Client: My starting design is a 75-residue minibinder against a bacterial NAD(P)H-dependent oxidoreductase. How does it sit?

Target: MKILVNVFHPNIEASSVNATWVEVLRKYRDVTLNLQYTNYPNWQFDVVREQRLLSEHELIVFQFPFLWYSMPPLMKKWVDDILTYEWAYGIGGEALKGKSVVLAISTGCSGQSYQAGGENNYSMSEFLKPIQQTVELTQMNYLPPFVFYSALEASQRDIDQSAEDYLAHIVKL

Starting design: MSDEEEREEFLRILARFEAALKAGEKKGPNSPDAKEAKALRQEIVEEFGSNPELRKQFRKVLGLFDPNFLAQIFL

This is the structural model for those sequences.
């Protein structure tokens, strides 16, 4: 299965978690890594290239740090610019129909904070509803996200284990 | 090491961590100070992460800094 991993980290060179994930994924031959902030420092997408990459892969992974209860801003721009009317959605817009989507998310807060009575009040699934709905609108299959919690308090051993777990999550789909 | 010795060692490393974060926040996420903060965080988590009281103090220090900066270097 061909896997496209769209990485949306604002500074991958400085990253602890997302950088470790990228290095593990580089070793897996069915994965194509697309480092969006690195590839588009001026925030000007090559729409044809991005749409061709999407068309060529069966599993689309969006990898990003979770901040302000949402995706990074370049990822939102990517959605707006790449998922075009009458290509990804709308009349005849079935280019992505039947593809699978996984979110791969790192967050600083604990899993327990993401529930009723926790510091963040709502589950991670509740915060991800707008992304899930975007996936549904484009007729893709939304699969269970991979979420690494407590990243601010994680040892390197925890981070290394999360990279193995992440790879296992996406290759077993 | 006694509980008091552990606490004193933790507070010294925590102070260094806070100072490295302050400098890294000013100089940027790729600065040597930000790299030192990442190394000190690993030391704190490895040596003191099993102690709930010390973890709470560690989290309080993290709360003093810009979440965008912390996300760039730790996430």
């Amino acid at each position: 299965m061909k896997i496209l991993v769209n990485v949306f980290h604002p500074n991958i060179e400085a990253s602890s978690v997302n950088a470790t994930w990228v290095e593990v994924l580089r070793k897996y031959r069915d994965v194509t890594l697309n480092l969006q902030y690195t590839n588009y420092p001026n925030w000007q997408f090559d729409v044809v290239r991005e749409q061709r990459l999407l068309s060529e892969h069966e599993l689309i992974v969006f990898q990003f740090p979770f901040l302000w209860y949402s995706m990074p801003p370049l990822m939102k721009k990517w959605v707006d610019d790449i998922l075009t009317y009458e290509w990804a959605y709308g009349i005849g817009g079935e280019a992505l129909k039947g593809k699978s989507v996984v979110l791969a998310i790192s967050t600083g807060c604990s899993g327990q904070s993401y529930q009723a009575g926790g510091e963040n009040n709502y589950s991670m699934s509740e915060f991800l509803k707008p992304i899930q709905q975007t996936v549904e609108l484009t007729q893709m299959n939304y699969l269970p996200p991979f979420v690494f919690y407590s990243a601010l308090e994680a040892s390197q051993r925890d981070i290394d284990q999360s990279a193995e777990d992440y790879l296992a999550h996406i290759v077993k789909l | 090491m006694s509980d008091e010795e552990e606490r004193e060692e933790f507070l010294r490393i925590l102070a260094r961590f806070e100072a490295a974060l302050k400098a890294g926040e000013k100089k940027g996420p790729n600065s040597p100070d930000a790299k030192e903060a990442k190394a000190l965080r690993q030391e704190i988590v490895e040596e003191f992460g099993s102690n709930p009281e010390l973890r709470k103090q560690f989290r309080k220090v993290l709360g003093l800094f810009d979440p965008n900066f912390l996300a760039q270097i730790f996430l």

Consultant: The binder's second and third helices flank the target loop from Ala151 to Ser155. Its fourth helix touches target Leu67, and its tail hydrogen-bonds to target Ser15 through Asn18. All structures and binding outcomes here are predictions, with no affinity measurements behind them.

Client: My replacements all use binder numbering. What about Pro29Leu/Phe58Ser/Pro67Ala/Phe74Leu? The prolines barely reach the target, while Phe58 rests on its Glu153 and Phe74 on its Leu152.

Consultant: Predicted binding is much weaker. Leu29, Ala67 and Leu74 gain contacts, but Ser58 has no steady partner and binder Gln42 loses target Ser155 and Gln156. Removing the ring beside target Glu153 may contribute.

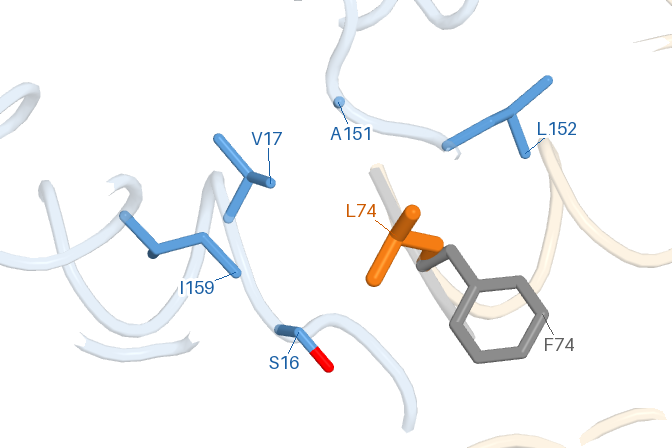
Phe74Leu near target Ser16, Val17 and Leu152, with the old side chain gray, the new one orange and target residues blue. Throughout, dashed lines are the polar contacts of just the one model drawn; the text counts only contacts that most of the models share.

Client: And Arg41Lys? Arg41 hydrogen-bonds to the backbone of target Ala151, Leu152 and Ala154.

Consultant: The modelled interface improves, making this mutant the baseline. Lys41 keeps the bonds to target Ala151 and Ala154 and packs against Leu152 and Glu153. Its slimmer charged tip probably fits the loop more comfortably.

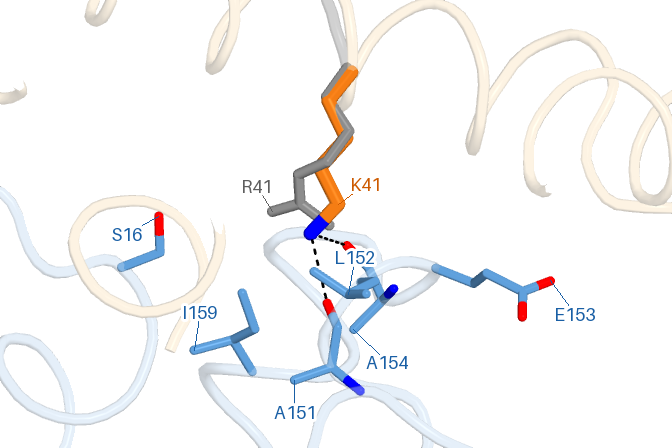
Arg41Lys beside target Ala151 through Ala154.

Client: What does Pro67Phe do? The proline only grazes target Leu67.

Consultant: It is predicted to be neutral, so the baseline stays. The ring packs on target Leu67, but binder Asn68 and Ala71 stop doing so, apparently trading one contact for others.

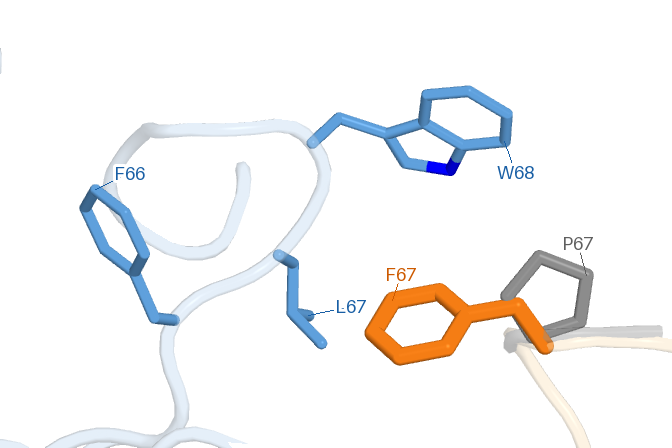
Pro67Phe with target Phe66, Leu67 and Trp68.

Client: Consider Arg55Lys/Leu70Thr/Gln72Asn/Leu75Tyr. On the target, Arg55 pairs with Glu153, Leu70 brushes Leu152, Gln72 contacts Asn11 and Ser15, and Leu75 packs on Pro65, Ser106 and Thr107.

Consultant: That is a predicted loss, and it is not kept. Lys55 retains the salt bridge and Tyr75 reaches more of the target, including Gly108, but Asn72 barely makes contact. Shortening that side chain may outweigh the additions.

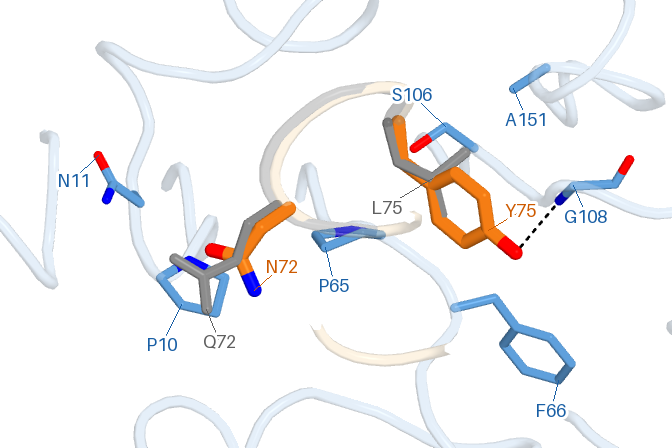
Leu75Tyr and Gln72Asn near target Asn11, Pro65 and Gly108.

Client: How about Glu46Asp/Phe58Tyr/Arg59Gln/Ile73Val? Glu46 skims target Ser155, Phe58 and Arg59 lie against target Glu153, the arginine forming a salt bridge, and Ile73's backbone bonds to target Ser16.

Consultant: The combination is expected to hurt. Val73 keeps the backbone bonds and Tyr58 bonds to target Leu152's backbone, but Gln59 offers Glu153 only a hydrogen bond. The missing charge is a plausible cause.

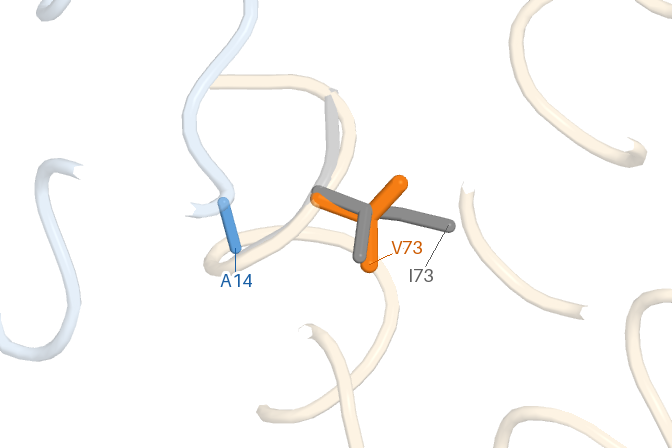
Ile73Val beside target Ala14.

Client: Binder Asn68 leans on target Leu67. What happens with Asn68Leu?

Consultant: Predicted binding is essentially unchanged, and so is the baseline. Leucine makes the same contact while binder Ala71 loses its own, so extra hydrophobicity seems to buy little here.

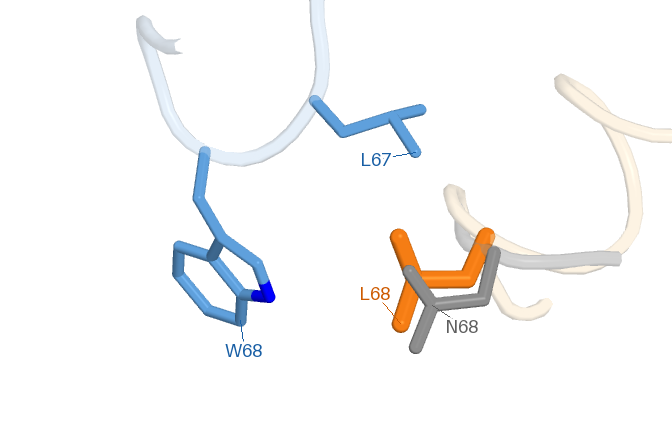
Asn68Leu with target Leu67 and Trp68.

Client: And Asn30Lys/Gln42Lys/Arg55His/Pro67Ala? Asn30 and Pro67 hardly touch the target in this baseline, Gln42 bonds to the backbone of its Ala154 and Gln156, and Arg55 pairs with its Glu153.

Consultant: The modelled interface deteriorates. Lys30 gains a salt bridge to target Glu13, but His55 only hydrogen-bonds and packs with Glu153, and Lys42 drops both backbone bonds. Those losses may outweigh the new pair.

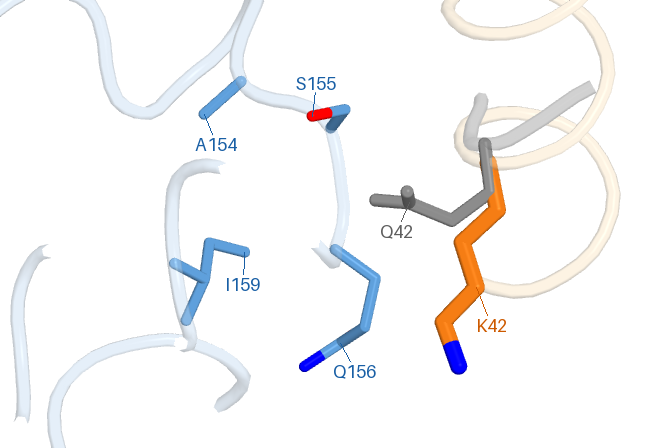
Gln42Lys beside target Ala154, Ser155 and Gln156.

Client: Take Lys41Leu/Phe58Tyr/Phe74Leu/Leu75Met. Lys41 bonds to the target loop's backbone, the phenylalanines rest on its Glu153 and Leu152, and Leu75 sits by its Pro65.

Consultant: This is predicted to be deleterious. Leu74 and Met75 still pack, but Tyr58 barely reaches target Glu153 and binder Arg55 loses its salt bridge. Leu41's side chain cannot donate hydrogen bonds, which likely loosens the hold on the loop.

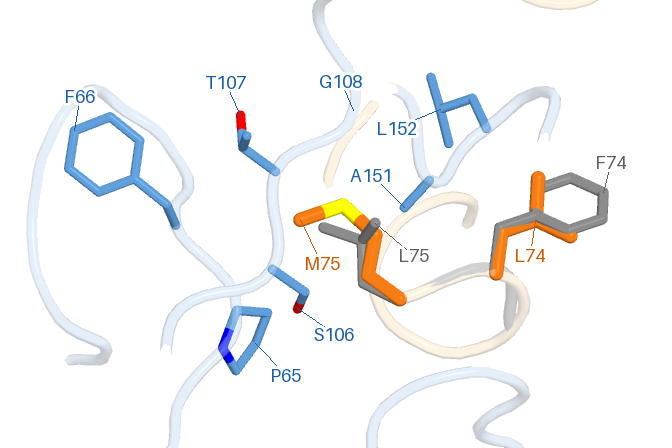
Leu75Met and Phe74Leu near target Pro65, Thr107 and Leu152.

Client: What about Lys38Ile/Arg55Tyr/Ile73Leu/Phe74Leu? Their respective target partners are Ala14's backbone, Glu153, Ser16 and Leu152.

Consultant: The predicted loss is large. Both leucines preserve their contacts, but Ile38 gives up a hydrogen bond, and Tyr55 replaces the salt bridge with packing and a bond to the target backbone. Removing two positive, hydrogen-bonding side chains is the likely cost.

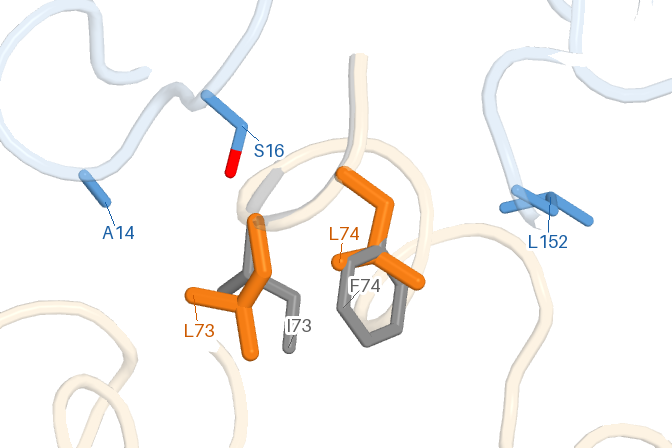
Ile73Leu and Phe74Leu with target Ala14, Ser16 and Leu152.

Client: What if Asn68, against target Leu67, changes alone as Asn68Asp?

Consultant: Predicted binding is far weaker. Asp68 has no steady contact, the binder shifts, and its Lys38 and Lys41 each lose a bond to the target backbone. Since asparagine and leucine both work, the charge probably suits this hydrophobic patch poorly.

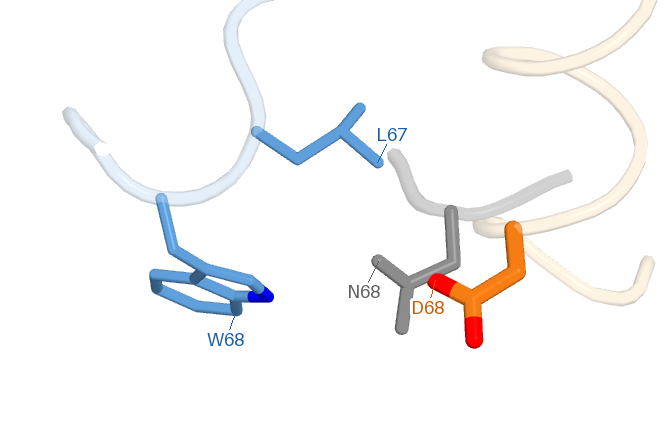
Asn68Asp next to target Leu67 and Trp68.

Client: And Val45Phe? The valine sits against target Glu153 and Ser155.

Consultant: It is expected to hurt. Phenylalanine touches the same residues, while binder Gln42 loses its bond to target Ala154 and its packing on Ser155. The ring seems to crowd its neighbour.

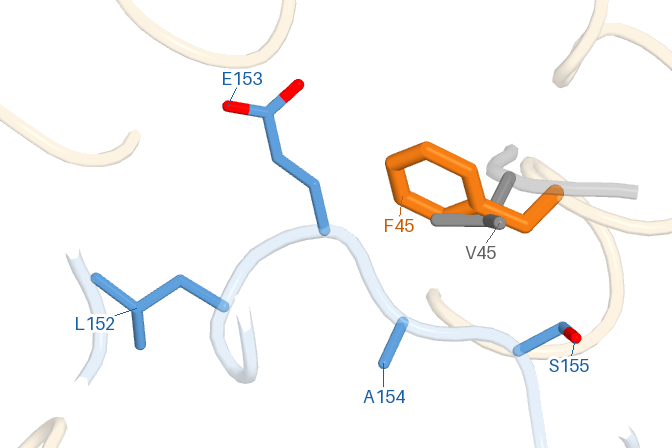
Val45Phe against target Leu152 through Ser155.

Client: How does Gln42Asp/Ser50Gly/Phe58Tyr/Asp66Ser fare? Gln42 contacts target Ala154 through Gln156, Phe58 rests on target Glu153, and Ser50 and Asp66 have no steady partner.

Consultant: It brings a predicted gain, and all four replacements enter the baseline. Asp42 keeps target Gln156, Tyr58 adds a bond to target Leu152's backbone, and binder Val45 and Glu46 gain contacts with target Ala154 and Ser155, respectively. Gly50 and Ser66 remain unengaged. The loop may seat more closely, but no single replacement earns the credit, and Phe58Tyr also appears in losing mutants.

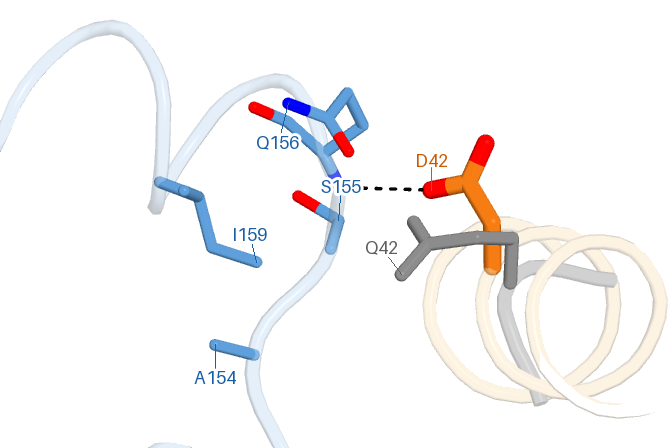
Gln42Asp near target Ala154, Ser155 and Gln156.

Client: From there, what about Asn30Ile/Arg55Lys/Asn68Asp/Gln72Phe? Asn30 now bonds to target Asn11, Arg55 pairs with target Glu153, Asn68 meets target Leu67, and Gln72 makes only glancing contacts.

Consultant: The modelled interface deteriorates. Ile30 trades its bond for packing, Phe72 reaches target Pro10 and Lys55 keeps the salt bridge, but binder Asp68 and Ala71 both leave target Leu67. Asp68 is a suspect, given its effect alone.

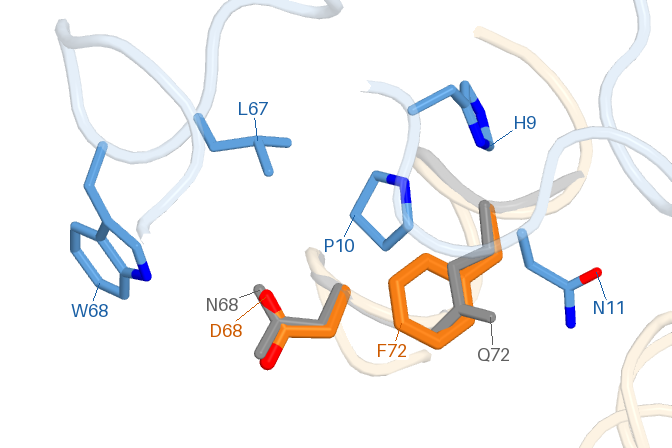
Gln72Phe and Asn68Asp near target Pro10, Leu67 and Trp68.

Client: Consider Lys41Arg/Glu46Tyr/Arg55Glu/Tyr58Lys. Lys41 and Tyr58 bond to the target loop's backbone, Glu46 engages target Ser155 and Arg157, and Arg55 pairs with target Glu153.

Consultant: This is predicted to be strongly deleterious. Arg41 keeps the backbone bonds, but Tyr46 and Lys58 largely disengage, and Glu55 puts a negative charge beside target Glu153. Repulsion and two lost salt bridges probably undermine the grip.

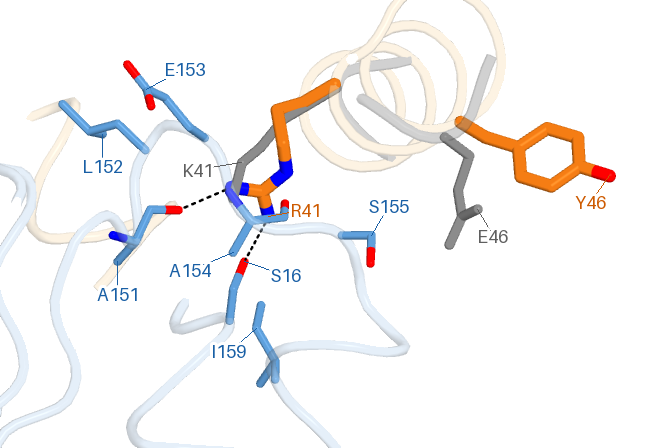
Lys41Arg and Glu46Tyr along target Ala151 through Ser155.

Client: And Asp42Asn/Arg55Ala/Ala71Ser/Phe74Asn? These residues contact target Gln156, Glu153, Leu67 and Leu152, respectively.

Consultant: Predicted binding is weaker. Asn42 keeps its hydrogen bond and Asn74 still meets target Leu152, but Ala55 and Ser71 barely reach their partners. Losing a salt bridge and making hydrophobic contacts polar could both matter.

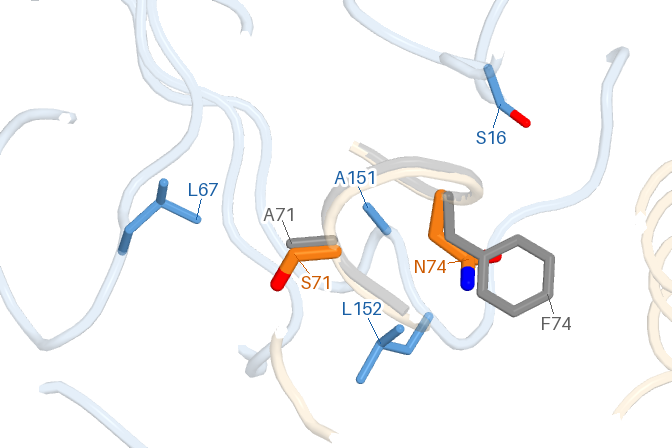
Phe74Asn and Ala71Ser with target Leu67 and Leu152.

Client: What of Asp42Thr/Asn68Leu/Leu70Val/Leu75Ser? On the target, Asp42 holds Gln156, Asn68 meets Leu67, Leu70 brushes Leu152, and Leu75 packs on Pro65 and Thr107.

Consultant: It is expected to hurt considerably. Leu68 and Val70 both pack, but Thr42 disengages and binder Glu46 loses target Ser155. Ser75 keeps the backbone bonds and adds a bond to target Ser106, yet loses the leucine's packing, suggesting that hydrogen bonds cannot replace that bulk.

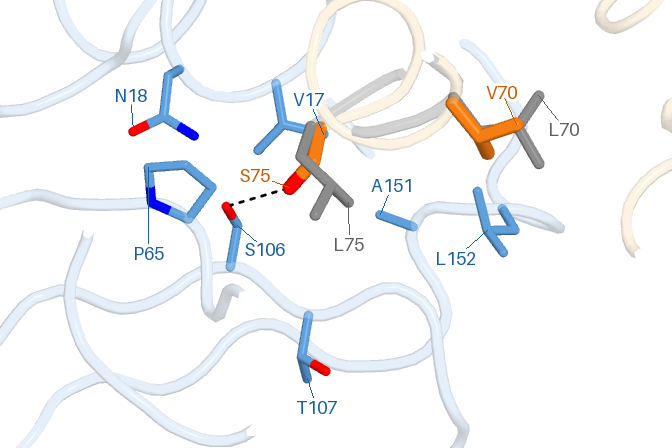
Leu75Ser and Leu70Val near target Pro65, Ser106 and Leu152.

Client: And Val45Ala/Leu70Gly/Ala71Leu/Phe74Glu? Val45 spans target Glu153 through Ser155, Ala71 meets target Leu67, and Phe74 packs on target Leu152, which Leu70 grazes.

Consultant: The modelled interface deteriorates sharply. Leu71 still packs, but Ala45 retains only target Ser155, Glu74 places a charge against target Leu152, and binder Leu62 loses that leucine. Poorer hydrophobic cover is a likely cause, and glycine may also loosen the helix.

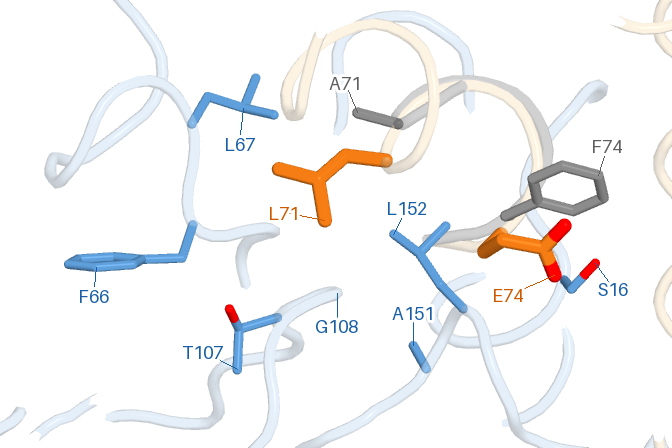
Phe74Glu and Ala71Leu near target Leu67 and Leu152.

Client: Which design comes out best overall?

Consultant: The one carrying Arg41Lys/Gln42Asp/Ser50Gly/Phe58Tyr/Asp66Ser. Its interface is modelled with confidence, and its predicted binding is stronger than the starting design's.

Final design: MSDEEEREEFLRILARFEAALKAGEKKGPNSPDAKEAKALKDEIVEEFGGNPELRKQYRKVLGLFSPNFLAQIFL

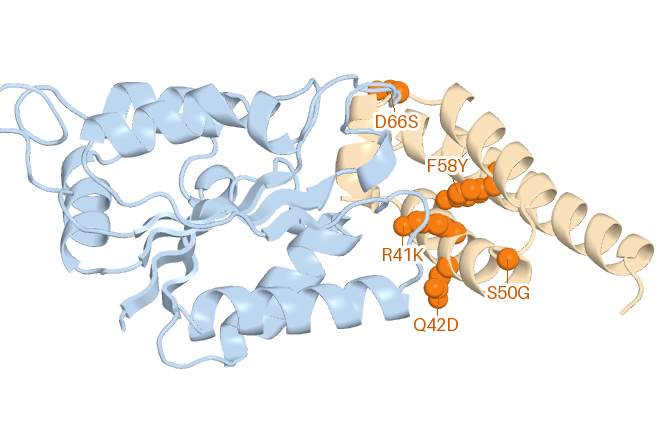
The whole final complex, with the target pale blue, the binder pale orange and side chains that differ from the start as orange spheres.

Client: So what does this target want from a binder?

Consultant: The predictions favor a close grip on the target loop from Ala151 to Ser155. Single replacements support lysine over arginine at binder position 41, bonding to that loop's backbone, and compact valine over phenylalanine at 45. Beside target Leu67, binder position 68 accepts asparagine or leucine but not aspartate.

The remaining preferences are less certain because they come from combined replacements. They point to arginines at binder positions 55 and 59 around target Glu153, with an aromatic ring at 58. Binder Lys38, Asp42 and Glu46 supply polar contacts to target Ala14, Gln156 and Ser155 with Arg157, respectively. Binder Leu62 and Phe74 cover target Leu152, while the backbone of Ile73 and Leu75 bonds to target Ser15 through Asn18, and Leu75's side chain packs against target Pro65 and Thr107.

The predictions argue against negative charge near target Glu153 or Leu67, polar replacements at binder positions 74 and 75, and added bulk that displaces a neighbour's contacts.